Side-chain edits in a minibinder against a peptidase C39-like protein

The target was a peptidase C39-like domain-containing protein from Pseudomonadaceae.

Target sequence: MQALPVSNAAAALDYLGQTVVMELRWAAESTSTWGIYHVLGLVVPMAGVYESGHFLVMDAVNGGDFPDEIFWDTIRTLLPLNPHD

Starting binder: SNYVIPLDDDEYLVAYVIYIDEDGEEILPEIFFAKKGISLEMIYEVARRKYGDNIKLEWEIGRKN

Predicted starting complex, target first:
Amino acid sequence: MQALPVSNAAAALDYLGQTVVMELRWAAESTSTWGIYHVLGLVVPMAGVYESGHFLVMDAVNGGDFPDEIFWDTIRTLLPLNPHD
Amino acid sequence: SNYVIPLDDDEYLVAYVIYIDEDGEEILPEIFFAKKGISLEMIYEVARRKYGDNIKLEWEIGRKN
């Protein structure tokens, strides 16, 4: 099994405020969904058990006015866009 | 209405979501780390959708080393 791009809060912090390309794959699905997201925040759960954290994102293509949650363990590929402006 | 906390480039928002249980005990289920583009009102609404109305939000500004 390949290592996930984000497995802890320290790794996740590098992406705050960035626009990224993500490949998402849920365990029950055989194909990936790709999208472009603005990373607005990250959330570290503190209660109970070790759990995968998540990003708060805005879909850059189809986004509304409320953030989505993307759990780190669903992310298979994570590539920051590197704007020159 | 929404407003965004002004942050410098080397700053980030740390928001503590605190659930208050039926005995009045404060439990910290989540910590949010955020940059520009998200308001305290939006963070509160995200948390309220998860944990219900019995929450409070405390926050501070952190700085990158």

All structures and changes in binding were predicted by computation, and none was confirmed by measurement.

With valine in place of Pro29 and isoleucine in place of Phe32, the binder in the first trial was predicted to bind far better, and it became the incumbent, the base for further edits. Both positions lay in its second strand. Position 29 traded a backbone hydrogen bond with target Met46 for contact with target Val49, while position 32 kept target Val43 and lost Leu56. Both new side chains are beta-branched and suit strands, but neither edit could be credited alone.

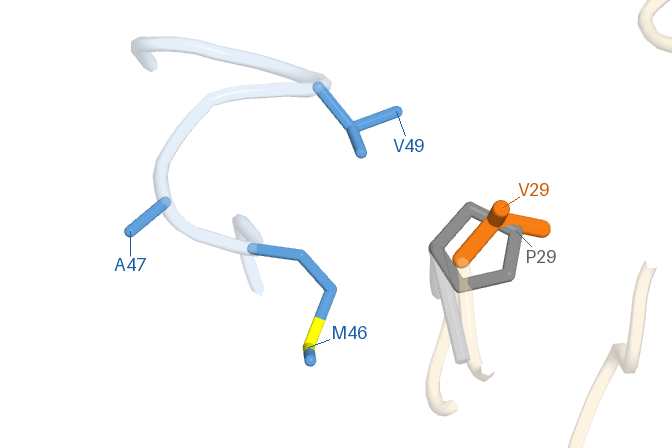
Valine in place of Pro29, with the old side chain gray, the new one orange, and target Met46, Ala47 and Val49 blue. Each close-up shows one of several predicted models, with close polar atoms joined by dashes; the text goes by what most predictions agree on, which may be fewer bonds.

Tyrosine in place of Val29, with leucine in place of Glu45, was predicted to be indistinguishable from the incumbent, which stayed. The tyrosine left target Val49 for Ala47 and Gly48 and made backbone hydrogen bonds with Met46 and Ala47. In the binder's helix, leucine met target Phe66 as glutamate had.

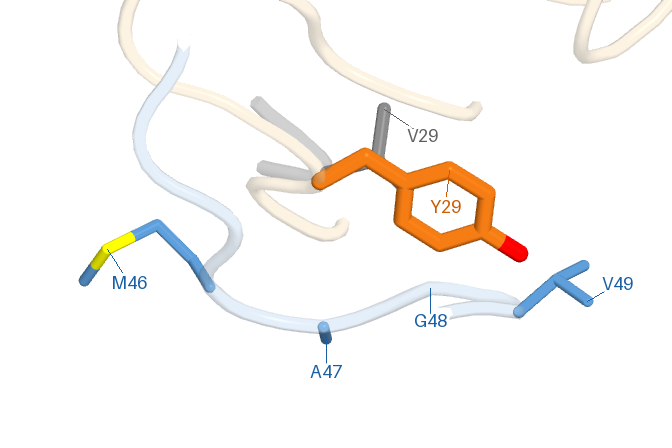
Tyrosine in place of Val29, near target Met46, Ala47, Gly48 and Val49.

With histidine in place of Tyr12, predicted binding held steady, and tyrosine was retained. Either ring, projecting from the first strand, only grazed target Leu16.

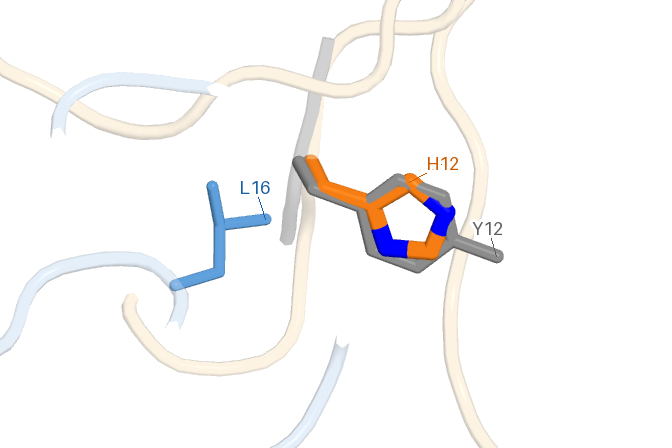
Histidine in place of Tyr12, beside target Leu16.

Given glutamate in place of Met42, the binder was expected to bind about as well, and methionine stayed. This helix position lost target Phe66 but kept Pro67, suggesting that its contact with the aromatic ring was dispensable.

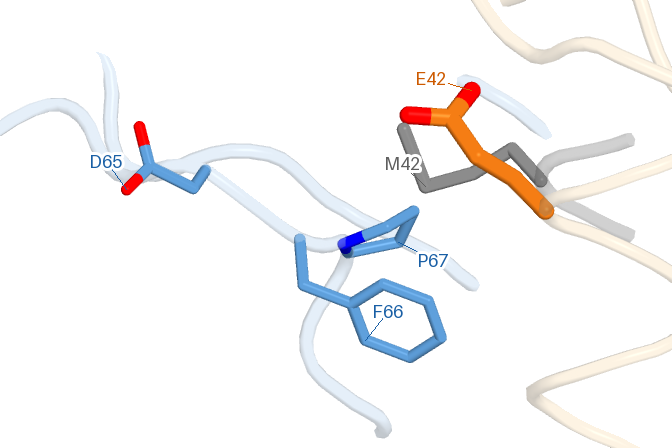
Glutamate in place of Met42, near target Asp65, Phe66 and Pro67.

Leucine in place of Phe33, with tryptophan in place of Lys50, gave looser modelled binding, and both were dropped. On the second strand, leucine kept target Leu42 and Val44 but no longer reached Leu13. On the helix, tryptophan hydrogen-bonded to target Glu69 but gave up lysine's salt bridge to it and a hydrogen bond to target His54. The smaller hydrophobic surface, the missing charge or both could have been responsible.

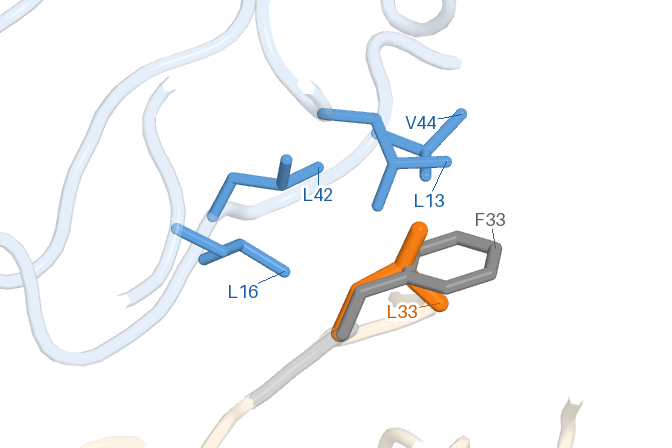
Leucine in place of Phe33, among target Leu13, Leu16, Leu42 and Val44.

With alanine in place of Ile32, predicted binding weakened greatly, so isoleucine remained. It had rested against target Val43, whereas alanine's methyl group scarcely reached Leu42 and Val43. The binder's helix also lost some contact with target Phe66 and Pro67. Hydrophobic bulk here probably both covered the target strand and helped seat the helix.

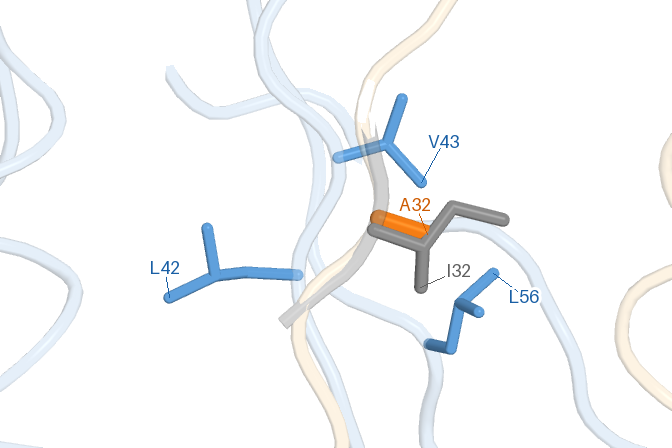
Alanine in place of Ile32, near target Leu42, Val43 and Leu56.

With valine in place of Tyr51, the binder was computed to bind much as before, and the incumbent stood. Tyrosine had reached from the helix to target Val49, while valine found no lasting partner, so that contact apparently mattered little.

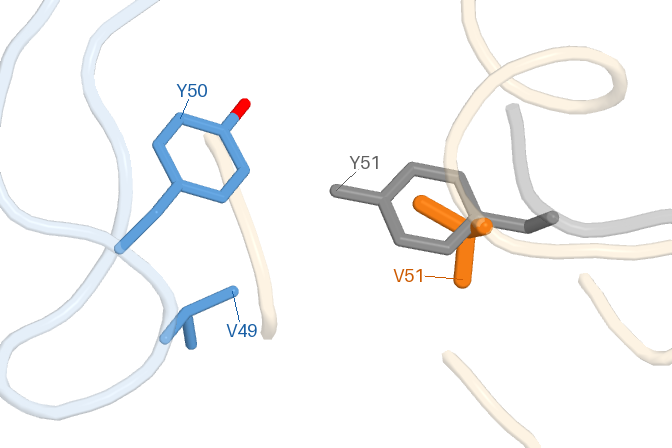
Valine in place of Tyr51, near target Val49 and Tyr50.

Glutamate in place of Lys36 matched the incumbent in predicted binding and was set aside. This loop lysine had only brushed target Leu40, and glutamate made no consistent contact, which probably explained why charge reversal was tolerated.

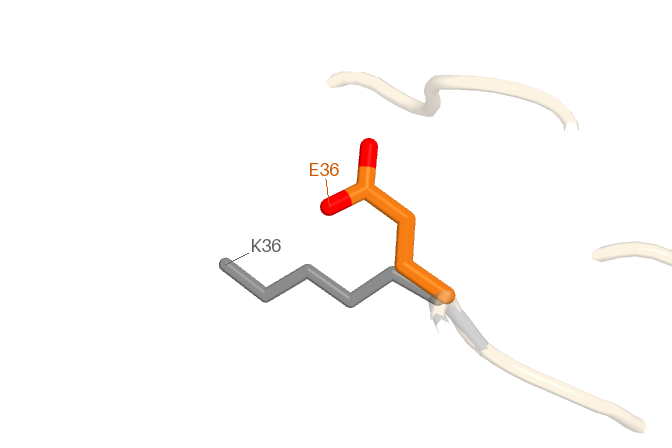
Glutamate in place of Lys36, with no target residue close enough to draw.

With tryptophan in place of Val46, computed binding weakened, and valine was kept. The indole retained target Phe66 and Pro67 and added Leu56. Along the same helix, however, binder Glu45 lost target Phe66, and binder Lys50 lost its hydrogen bond to target His54. The large ring may have pushed its neighbors out of position.

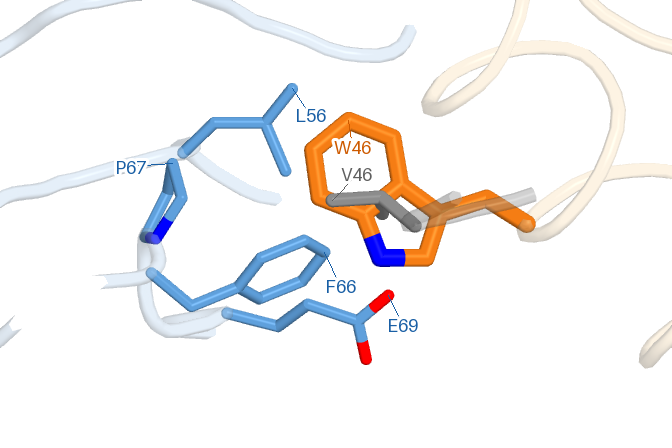
Tryptophan in place of Val46, among target Leu56, Phe66, Pro67 and Glu69.

Carrying arginine in place of Met42, the binder was predicted to bind worse, and the edit was discarded. Arginine preserved methionine's contacts with target Phe66 and Pro67 and added a hydrogen bond to the backbone of Asp65. These contacts did not explain the decline, nor did charge as such, since glutamate had been tolerated.

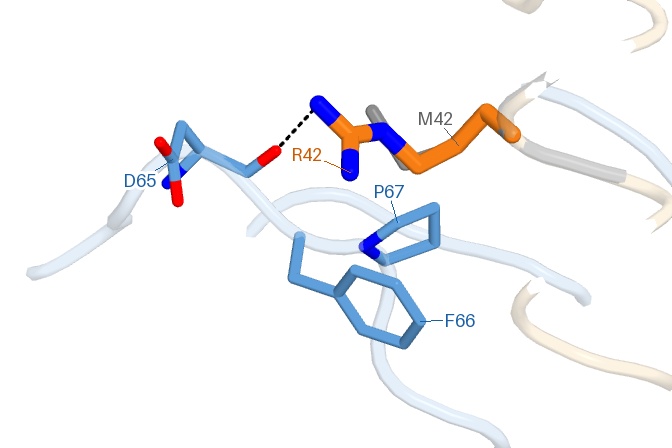
Arginine in place of Met42, near target Asp65, Phe66 and Pro67.

Alanine in place of Glu30 gave tighter predicted binding and entered the incumbent. On the second strand, glutamate had lain against target Val43, while alanine only skimmed the stretch from Val43 to Met46. Binder Lys50 also settled against target His54. Removing a carboxylate from this nonpolar surface may have lowered the cost of shedding water.

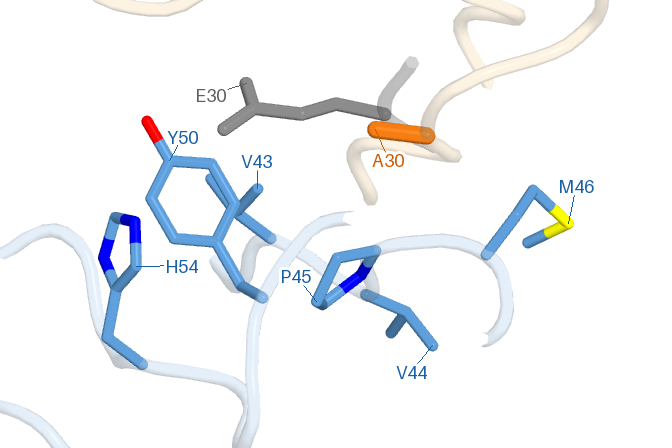
Alanine in place of Glu30, near target Val43 to Met46, Tyr50 and His54.

With valine in place of Leu28, modelled binding was about the same, and leucine stayed. The shorter strand side chain nearly lost contact with target Met46, suggesting that this packing contributed little.

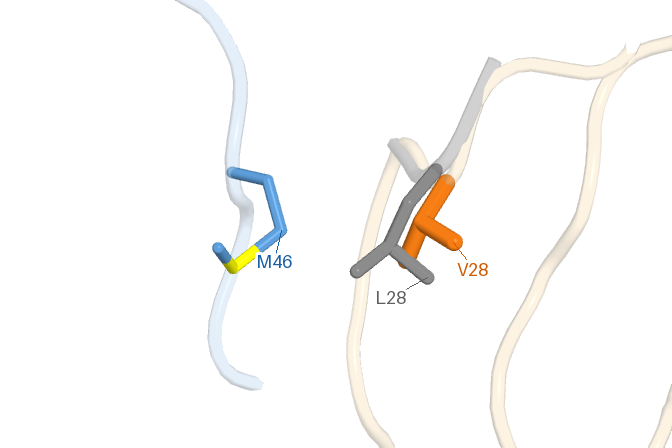
Valine in place of Leu28, beside target Met46.

With tryptophan in place of Ile38, the binder was expected to bind better, and the edit was carried forward. This loop isoleucine had scarcely reached target Leu40 and Leu56. Tryptophan lay against both, added Pro67, and hydrogen-bonded to the Leu40 backbone. Elsewhere, binder Tyr12, Lys35 and Lys64 gained contacts, while binder Met42 lost target Phe66, so the benefit need not have come from the indole itself.

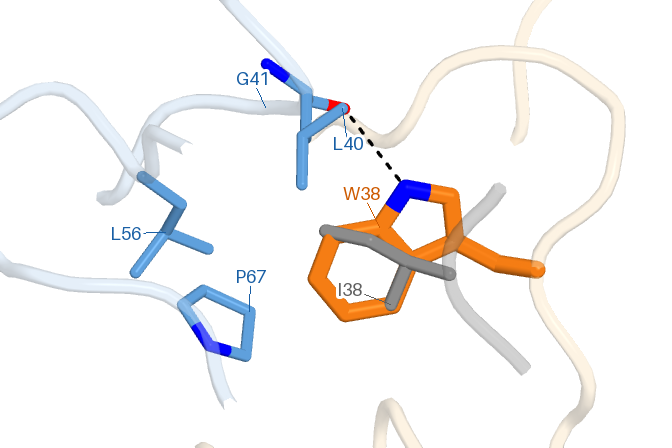
Tryptophan in place of Ile38, among target Leu40, Gly41, Leu56 and Pro67.

Threonine in place of Ala30 was predicted to bind more loosely than the incumbent, so alanine remained. Threonine pressed against target Val43 and hydrogen-bonded to the Val44 backbone, where alanine had made only light contact, but binder Val29 lost a backbone bond with target Met46 that the incumbent made. Like glutamate, it suggested that a larger, polar group fitted poorly here.

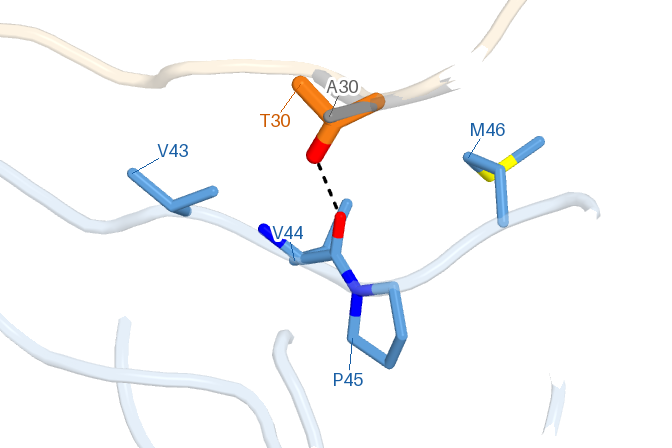
Threonine in place of Ala30, along target Val43, Val44, Pro45 and Met46.

With arginine in place of Lys64, predicted binding held level, and lysine was retained. Both basic residues, near the binder's C terminus, hydrogen-bonded to the backbone of target Leu16. Arginine's added packing there brought no evident benefit.

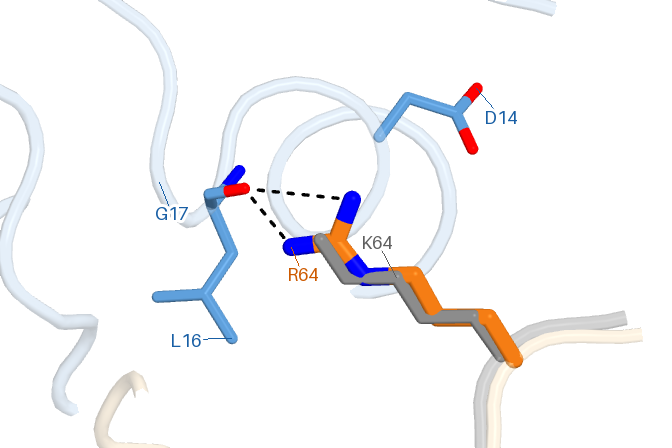
Arginine in place of Lys64, near target Asp14, Leu16 and Gly17.

Given threonine in place of Ile31, the binder was computed to bind about equally well, and the incumbent stood. Side-chain contact with target Met46 disappeared, but the backbone hydrogen bond with target Val44 survived. Strand pairing, which either residue can supply, seemed to be this position's main contribution.

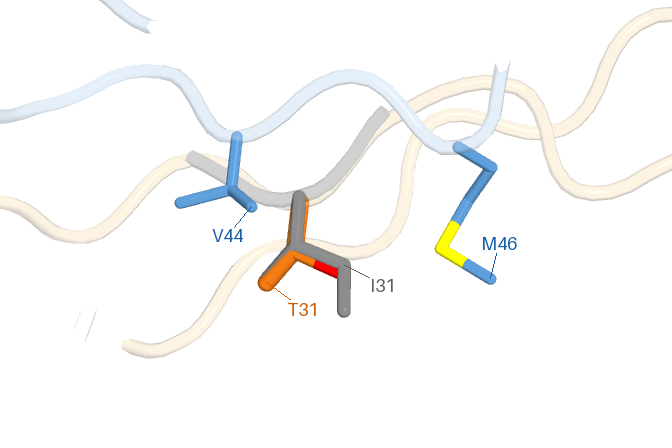
Threonine in place of Ile31, near target Val44 and Met46.

Leucine in place of Val29 was indistinguishable from the incumbent in predicted binding and was not adopted. Both residues met target Met46 through a backbone hydrogen bond, and the longer side chain added no contact.

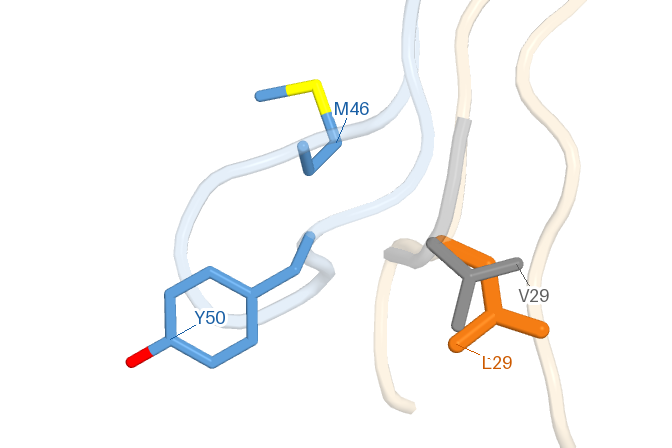
Leucine in place of Val29, near target Met46 and Tyr50.

With isoleucine in place of Tyr12 and leucine in place of Lys35, modelled binding weakened, and neither was kept. Tyrosine by now rested on target Leu13 and Leu16, whereas isoleucine only grazed Leu16. In the loop, leucine preserved lysine's contacts with target Leu16, Gly17 and Leu40. This pointed toward the lost aromatic ring, although the edits were not separated.

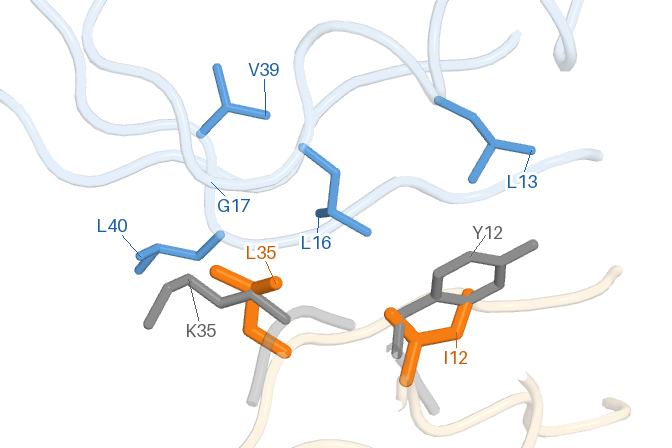
Isoleucine in place of Tyr12 and leucine in place of Lys35, near target Leu13, Leu16, Gly17, Val39 and Leu40.

With valine in place of Trp38, the binder was predicted to bind better and became the incumbent. Valine only brushed target Leu40, giving up tryptophan's hydrogen bond there and its packing against Leu56 and Pro67. Binder Met42 regained target Phe66, while binder Lys64 lost its bond to target Leu16. The contacts did not explain why valine surpassed tryptophan when the similar isoleucine had not.

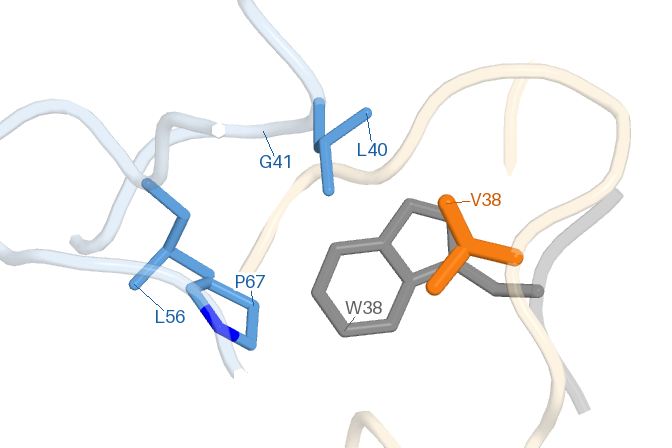
Valine in place of Trp38, near target Leu40, Gly41, Leu56 and Pro67.

The best design overall carried Val29, Ala30, Ile32 and Val38. It was predicted to bind far better than the start, and its interface was modelled with confidence.

Final binder: SNYVIPLDDDEYLVAYVIYIDEDGEEILVAIIFAKKGVSLEMIYEVARRKYGDNIKLEWEIGRKN

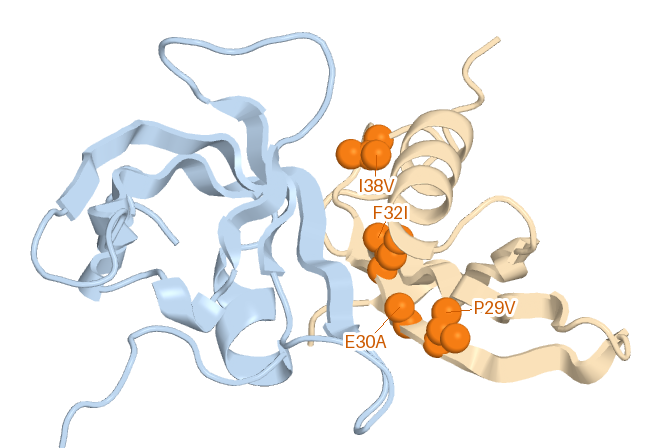
The final complex, with the target pale blue, the binder pale orange, and side chains that differ from the start as orange spheres.

Against this target, the predictions favored backbone pairing of binder positions 29, 31, 33 and 35 with target Met46, Val44, Leu42 and Leu40, respectively. Side chains at 29 and 31 tolerated change, but position 30 favored a small nonpolar residue and position 32 a substantial hydrophobic one against target Val43. Aromatic rings at binder positions 12 and 33 covered target Leu13, and binder Lys50 formed salt bridges with target Glu51 and Glu69, although the case for keeping these rested on paired edits. The binder's helix covered target Phe66 and Pro67, with compact valine preferred at 46, and valine also fared best at loop position 38.

The predictions disfavored glutamate or threonine at binder position 30, alanine at 32, arginine at 42 and tryptophan at 46. Several of these made extra contacts, so an added contact alone was a poor guide to tighter predicted binding.